# Substitutions in a minibinder for a bacterial four-helix bundle protein

The target is a bacterial four-helix bundle protein: MSEKENNRENNQKKFDLQDRLIDYAVRIIKVAEQLPETKAGKHISSQILKSGTSPAPNYGEAQSAESRADFIHKLKIALKELRETEVWLKIIVKAKLIQPSSKLSPLLKETDELISILFKSIDTAKKKNER

The starting binder: MSDTPEEMLFAVLEAQIYHFYKKLMSSGGGGNARFRERFESLYRRFQANPDNPAVRREIGREFNEAQRDYRRSSSDYRQFRRLFIDQ

Predicted starting complex, target first:
Amino acid sequence: MSEKENNRENNQKKFDLQDRLIDYAVRIIKVAEQLPETKAGKHISSQILKSGTSPAPNYGEAQSAESRADFIHKLKIALKELRETEVWLKIIVKAKLIQPSSKLSPLLKETDELISILFKSIDTAKKKNER
Amino acid sequence: MSDTPEEMLFAVLEAQIYHFYKKLMSSGGGGNARFRERFESLYRRFQANPDNPAVRREIGREFNEAQRDYRRSSSDYRQFRRLFIDQ
């Protein structure tokens, strides 16, 4: 029981984009906490909290998908939310709402990487259907 | 039914390995040479074994270990912590 279930659990954790997306959500929360208490800061904080934390649960649902179409759909939702989050991060940089703006460079880089990974995953999942 | 969710997770695994392979193949620094070799090996083995789930699961376990080692050695997490947590 324990060894076999541990190996299965470790195997899925070892593929584990889920953990990476949870870590990303935490980083987004920390950035949102540093936005100023102005009208613009509060608005962007609310928006980025929604978009930046939702990829993790959407990918979680994708892992339980019962069809290729449902899997792709959930990944597309996560991808859409990451692209929105990227725009909010760029707005934060350009509006100088967190300074120095270089504080956001690692998170912008991670956002771009996650977008690339999800896009490629969707592309690969579609191509298996064509074979 | 057993292959549908796992095949989709293999698609995600492939995308992750490809990303690291591409990223580290373009880096010029000698400090990442061991990671370049690890991720290159994972990518080549994954592509060489399209119909062997047991081999692909082993590659997945190796990838997660390599990814964790890389993240621990990377300045990205330390920089984030310094700028947002350890203030």

All structures and binding effects described here are predicted by computation, and none is measured.

## 1. What does Q79L do in helix 4?

The binder's Gln79 has no lasting contact with the target. Predicted binding is essentially unchanged, and the starting design stays. Leucine finds no partner either, which probably explains the indifference.

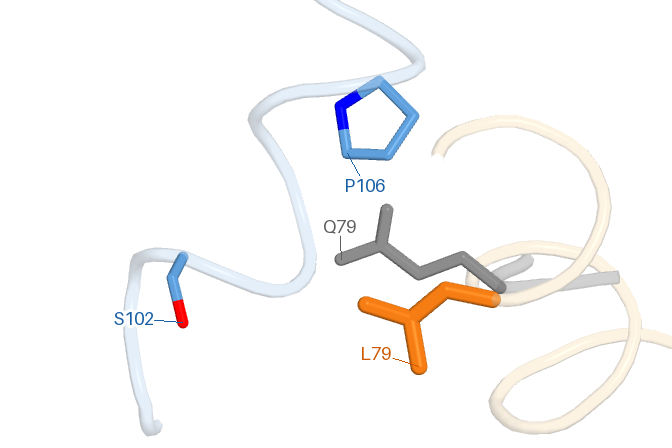
Q79L near the target's Ser102 and Pro106, with the old side chain gray, the new one orange and target residues blue. Throughout, dashed lines are the polar contacts of just the one model drawn; some don't hold up in repeat predictions, and the text doesn't count them.

## 2. Does a hydroxyl matter in F20Y?

Phe20, in binder helix 1, only grazes the target's Arg20. The substitution brings a predicted gain and is carried forward. Tyrosine also just grazes Arg20, so local contacts do not explain the result. Elsewhere, a salt bridge forms between binder Arg71 and target Glu110, while one between binder Glu7 and target Lys128 disappears.

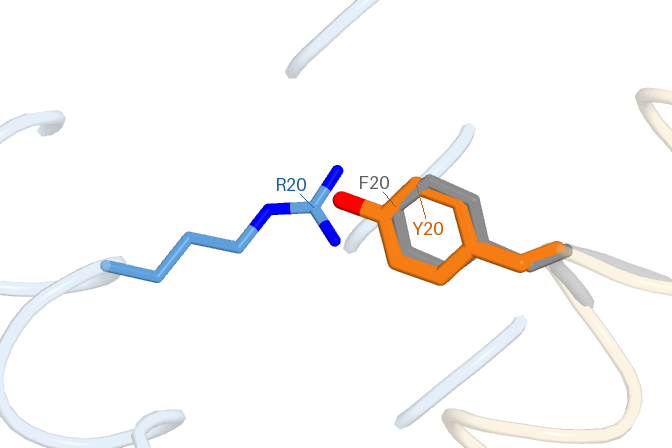
F20Y beside the target's Arg20.

## 3. How does M8L compare with methionine?

The binder's Met8, in helix 1, rests against target Arg68 and Phe71. Leucine is predicted to destabilize the complex and is dropped. It touches the same residues, so the cause is unclear, though flexible methionine may fit them more closely.

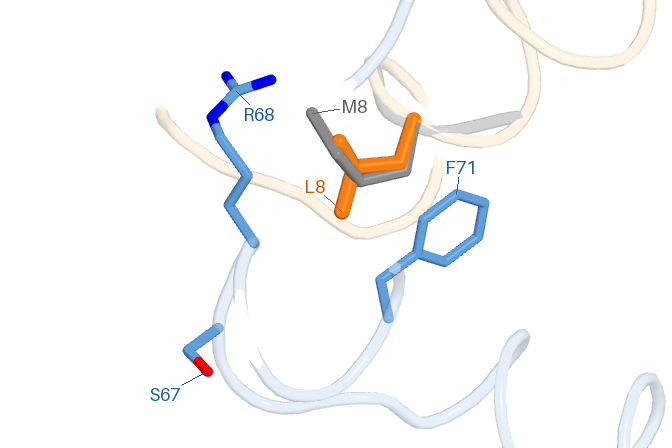
M8L with the target's Ser67, Arg68 and Phe71.

## 4. What happens when L13F joins F80N?

In helix 1, binder Leu13 touches target Phe15; in helix 4, Phe80 lies against target Arg27, Lys30, Val31 and Leu107. The predicted loss is large, and both substitutions are discarded. The binder can no longer be placed reliably. Asparagine may be too polar for its patch, or phenylalanine too bulky at position 13.

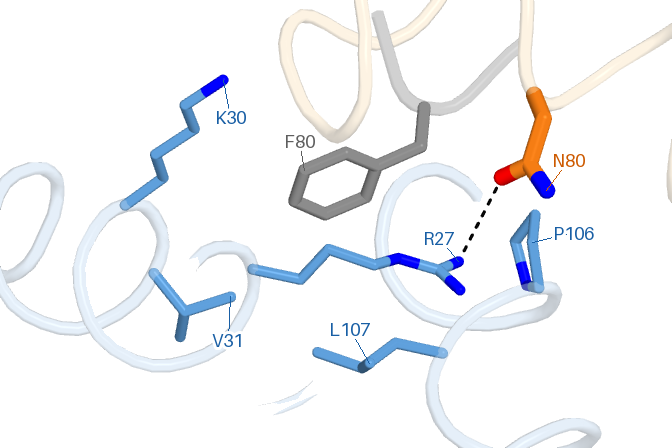
F80N with the target's Arg27, Lys30, Val31, Pro106 and Leu107.

## 5. What comes of F10Y with L83M?

The binder's Phe10, in helix 1, brushes target Phe15, and Leu83, in a loop, leans on target Lys103. The result is a predicted loss, so neither is kept. Tyr10 settles against Phe15 and Met83 still meets Lys103, leaving no obvious explanation in the contacts.

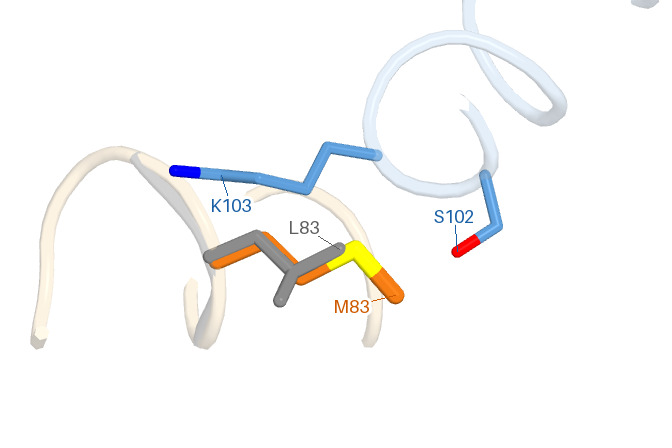
L83M beside the target's Ser102 and Lys103.

## 6. How do A11I and H19F affect helix 1?

Binder Ala11 touches target Thr124, while His19 lies against target Glu113 and Ile117 and hydrogen-bonds to the glutamate. The pair is predicted to stabilize the complex and enters the best design so far. Ile11 extends to target Ser121, Ala125 and Lys128; Phe19 gives up the hydrogen bond but adds target Ser116. Burying more nonpolar surface probably helps, although neither substitution is tested alone.

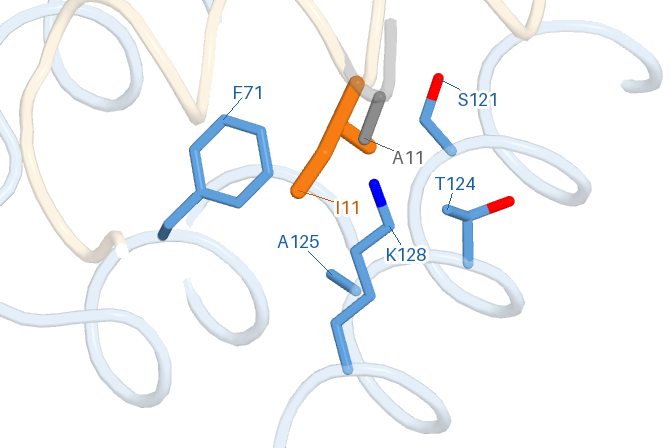
A11I among the target's Phe71, Ser121, Thr124, Ala125 and Lys128.

## 7. What follows from R71D and F84V?

Arg71, in binder helix 3, forms a salt bridge with target Glu110 but sits near the like-charged Arg20 and Arg27. The binder's loop residue Phe84 covers target Lys30, Val31, Gln34 and Lys103. This trial gives a predicted loss and is set aside. Asp71 engages nothing steadily, and Val84 reaches only Arg27. Losing the salt bridge, the broad ring contact or both may outweigh any relief from repulsion.

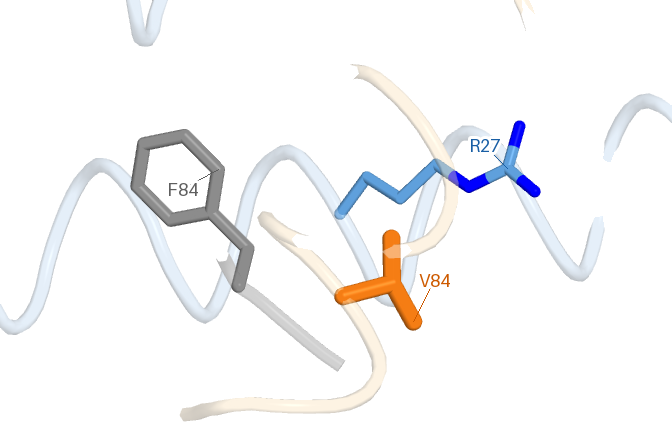
F84V near the target's Arg27, with the old binder laid onto the new pose.

## 8. How does the binder take A15V with Q67K?

Its Ala15, in helix 1, sits against target Lys120 and Ser121, and Gln67, in helix 3, hydrogen-bonds to target Arg20. A large predicted loss rules out the pair. Val15 touches Ile117 and Lys120 on the target, while Lys67 bonds to the backbone of target Asp16 instead. Valine may crowd a tight spot, or lysine may be repelled by Arg20.

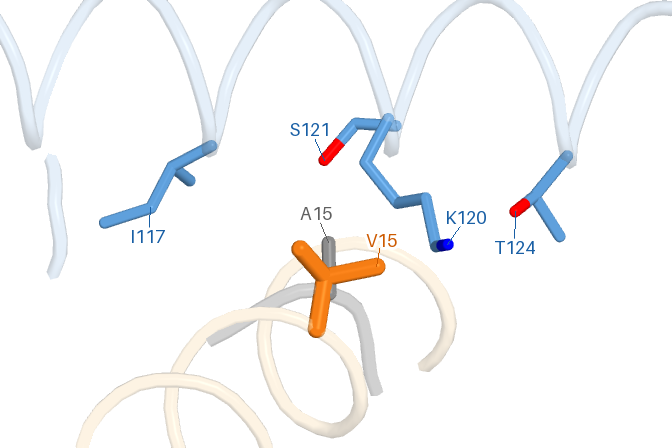
A15V with the target's Ile117, Lys120, Ser121 and Thr124.

## 9. What is the effect of L9P and R68Y?

Binder Leu9, in helix 1, meets target Lys13, Phe15 and Gln63, whereas Arg68, in binder helix 3, has no regular partner. The pair is predicted to destabilize the complex and is left behind. Neither new residue holds a contact. Proline is the likelier cause, since it gives up leucine's packing and lacks the backbone hydrogen a helix needs.

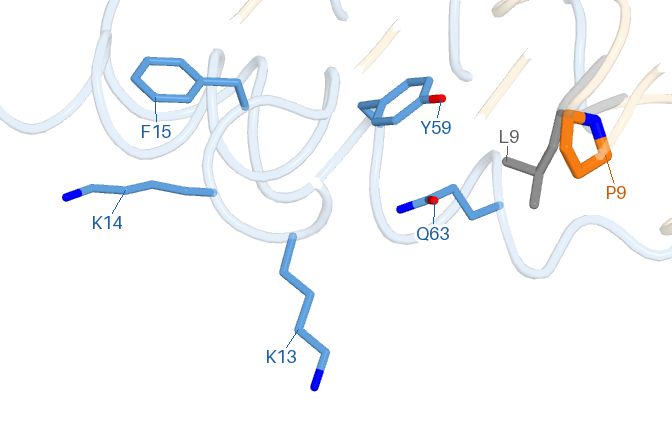
L9P near the target's Lys13, Lys14, Phe15, Tyr59 and Gln63.

## 10. Where do F19L and Q79Y lead?

The binder's Phe19 spans target Glu113, Ser116 and Ile117, and Gln79 just reaches target Pro106. They lead to a large predicted loss and are not retained. Leu19 loses Glu113, while Tyr79 lies against Pro106. Position 19 may need a broad ring, but the tyrosine could also contribute.

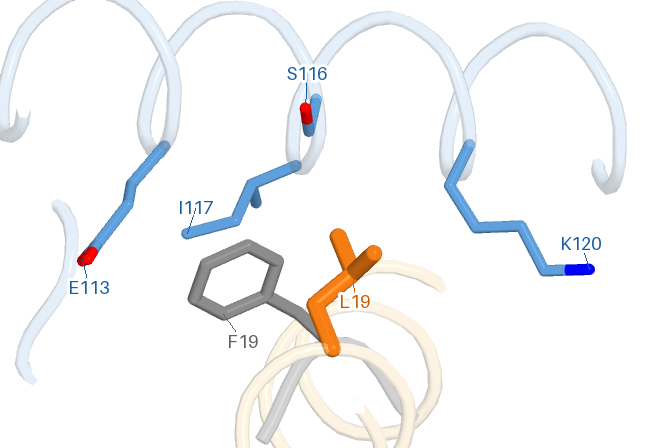
F19L with the target's Glu113, Ser116, Ile117 and Lys120.

## 11. What about V12H together with R71D?

Binder Val12, in helix 1, nestles among target Leu17, Tyr59 and Phe71, and Arg71 pairs with target Glu110. The combination is predicted to destabilize the complex severely and is rejected. No dependable binding arrangement emerges. R71D did less harm in its earlier pairing, which suggests that histidine is too large or polar for this hydrophobic pocket.

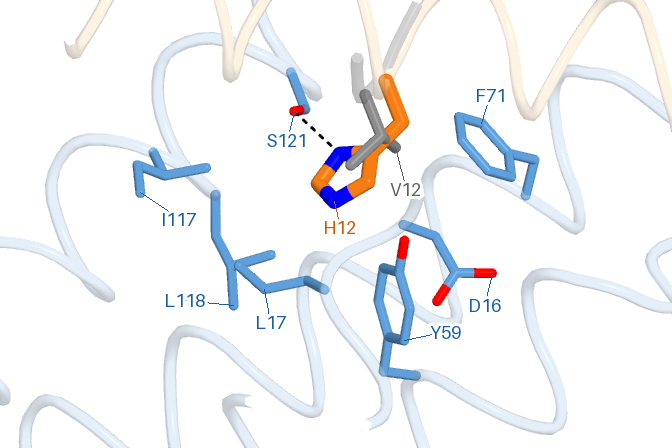
V12H among the target's Asp16, Leu17, Tyr59, Phe71, Ile117, Leu118 and Ser121.

## 12. How do the tyrosines of V12Y and F80Y fare?

Binder Val12 occupies that same pocket, and Phe80 touches target Arg27, Val31, Pro106 and Leu107. Again the predicted loss is large, and neither is adopted. Tyr12 reaches farther, to target Leu75 and Ser121, and hydrogen-bonds to Gln63, but the binder shifts and Tyr80 loses hold of the target. An oversized ring at position 12 may displace the binder, though the hydroxyl at 80 could also interfere.

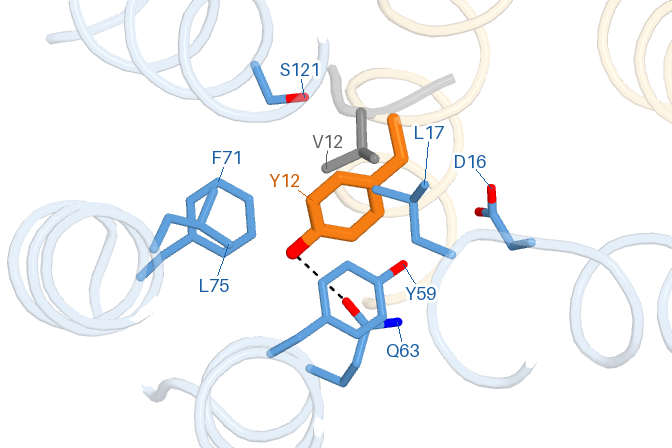
V12Y with the target's Asp16, Leu17, Tyr59, Gln63, Phe71, Leu75 and Ser121.

## 13. What does the charge of Q16E change?

Gln16, in binder helix 1, hydrogen-bonds to the backbone of target Phe15 and touches Leu17 and Ile117. Glutamate produces a predicted loss, so glutamine stays. Only the Ile117 contact survives, probably because a charged carboxylate cannot donate a hydrogen bond as the amide can.

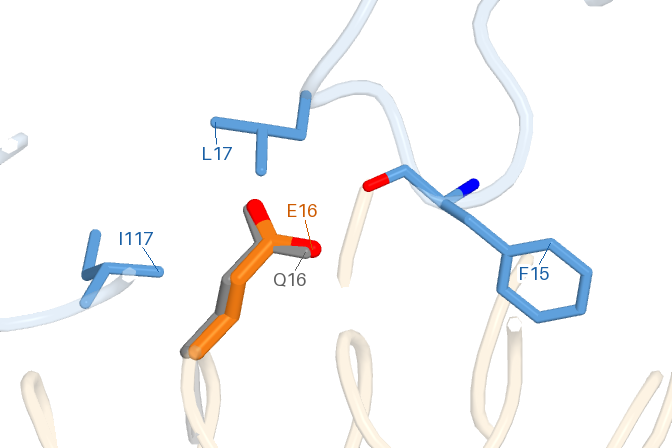
Q16E beside the target's Phe15, Leu17 and Ile117.

## 14. Do the conservative E6D and I11L register?

In binder helix 1, Glu6 skims target Lys13, and Ile11 contacts target Ser121, Thr124, Ala125 and Lys128. They register as a predicted loss and go no further. Asp6 has no steady partner, and Leu11 misses Ser121. Isoleucine's branching may fit better, although the shorter acid could share responsibility.

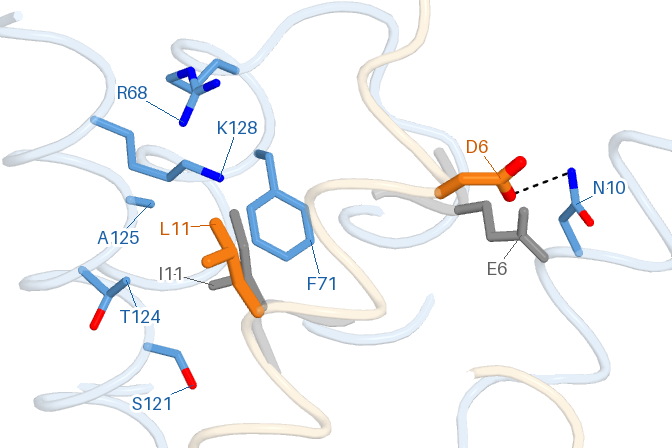
I11L and E6D with the target's Asn10, Arg68, Phe71, Ser121, Thr124, Ala125 and Lys128.

## 15. What does N64L do in helix 3?

Binder Asn64 touches target Phe15 and hydrogen-bonds to the backbone of Asp16. Predicted stability hardly moves, and the best design so far stands. Leucine keeps only the Phe15 contact, suggesting that the hydrogen bond is worth little or that nonpolar packing offsets it.

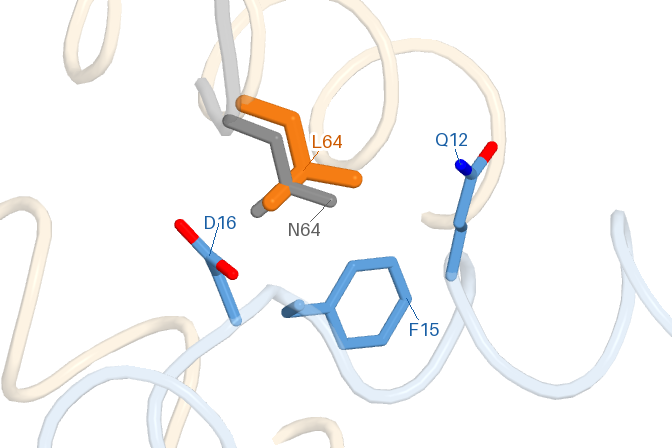
N64L near the target's Gln12, Phe15 and Asp16.

## 16. How do D76N and F80L alter helix 4?

Binder Asp76 touches target Pro106 and forms a salt bridge with Lys109, while Phe80 covers target Arg27, Val31, Pro106 and Leu107. Together the substitutions give a predicted gain, and both are carried forward. Asn76 keeps Pro106 without the salt bridge. Leu80 exchanges Val31 for Glu110, and its backbone hydrogen-bonds to Arg27. A smaller nonpolar side chain may let the helix seat better, but the two effects cannot be separated.

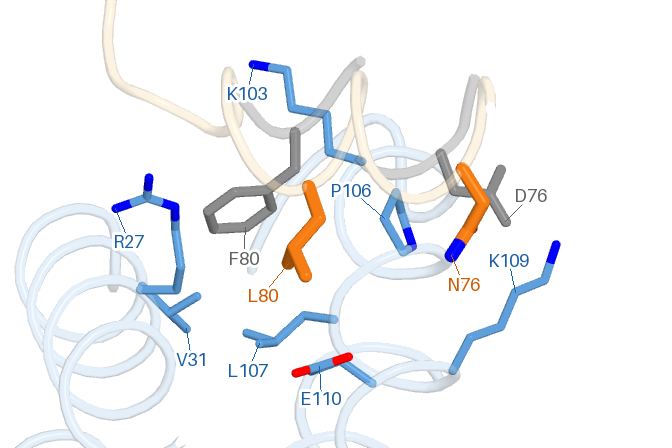
F80L and D76N with the target's Arg27, Val31, Lys103, Pro106, Leu107, Lys109 and Glu110.

## 17. Does Y77K make a difference?

Tyr77, in binder helix 4, makes no consistent target contact. Lysine is predicted to destabilize the complex and is not kept. It has no partner either, yet binder Leu80 loses target Leu107 and Glu110, and Gln79 loses Pro106. The tyrosine may help position this helix.

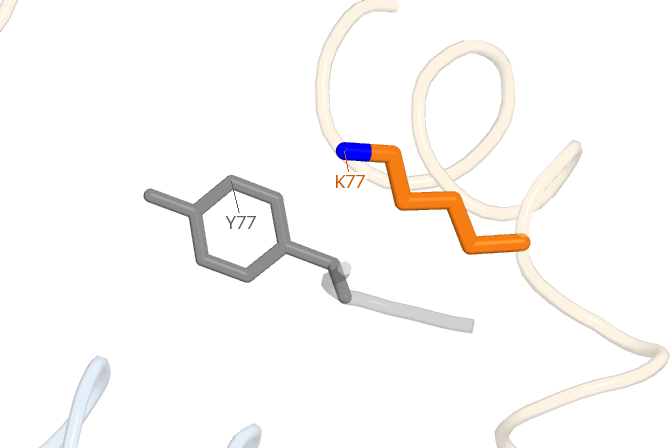
Y77K, with the old binder laid onto the new pose and no target residue close enough to draw.

## 18. What results from E7V with Q67S?

Binder Glu7, in helix 1, has no stable partner, and Gln67 lightly touches target Arg20. A large predicted loss follows, and both are dropped. The binder adopts a different pose, with Val7 grazing target Arg68 and Ser67 unengaged. Such sparse contacts do not explain the loss.

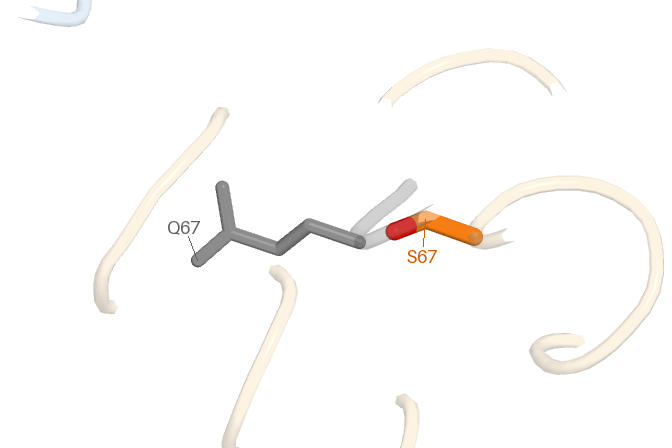
Q67S, with the old binder laid onto the new pose and no target residue near enough to show.

## Which design is best overall?

The design from trial 16, carrying A11I, H19F, F20Y, D76N and F80L, shows a large predicted gain over the start and a confidently modelled interface.

Its sequence is: MSDTPEEMLFIVLEAQIYFYYKKLMSSGGGGNARFRERFESLYRRFQANPDNPAVRREIGREFNEAQRDYRRSSSNYRQLRRLFIDQ

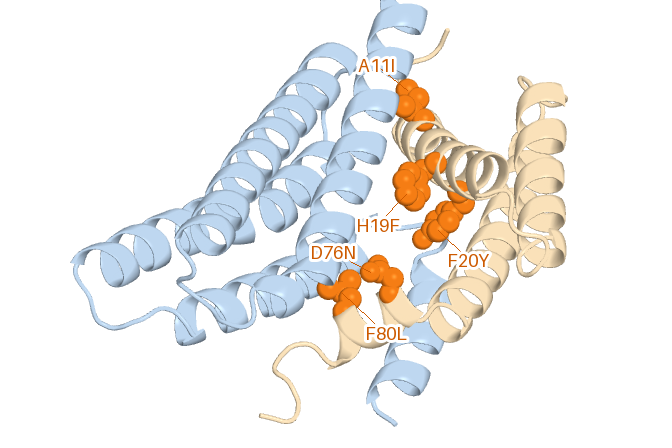
The whole final complex, with the target pale blue, the binder pale orange and side chains that differ from the start as orange spheres.

## What does this target want from a binder?

The predictions favor a closely fitted, largely nonpolar face on binder helix 1. That means compact Val12 against target Leu17, Tyr59 and Phe71, Ile11 by target Ser121 and Thr124, and a phenyl ring at 19 over target Ile117. Met8, Leu9 and small Ala15 complete the face, while Gln16 and Tyr20 hydrogen-bond to the target's Phe15 backbone and Arg20, respectively.

A second patch favors binder Leu80, paired with Asn76, around target Pro106 and Leu107, with Phe84 over target Val31 and Tyr77 as likely support. Binder Arg71 supplies a salt bridge to target Glu110, and positions 64 and 79 tolerate leucine.

The predictions disfavor leucine at 8, glutamate at 16 and lysine at 77. On the less certain evidence of paired substitutions, they also argue against proline at 9, rings at 12, valine at 15, aspartate at 71, polar groups at 80 and replacing Gln67.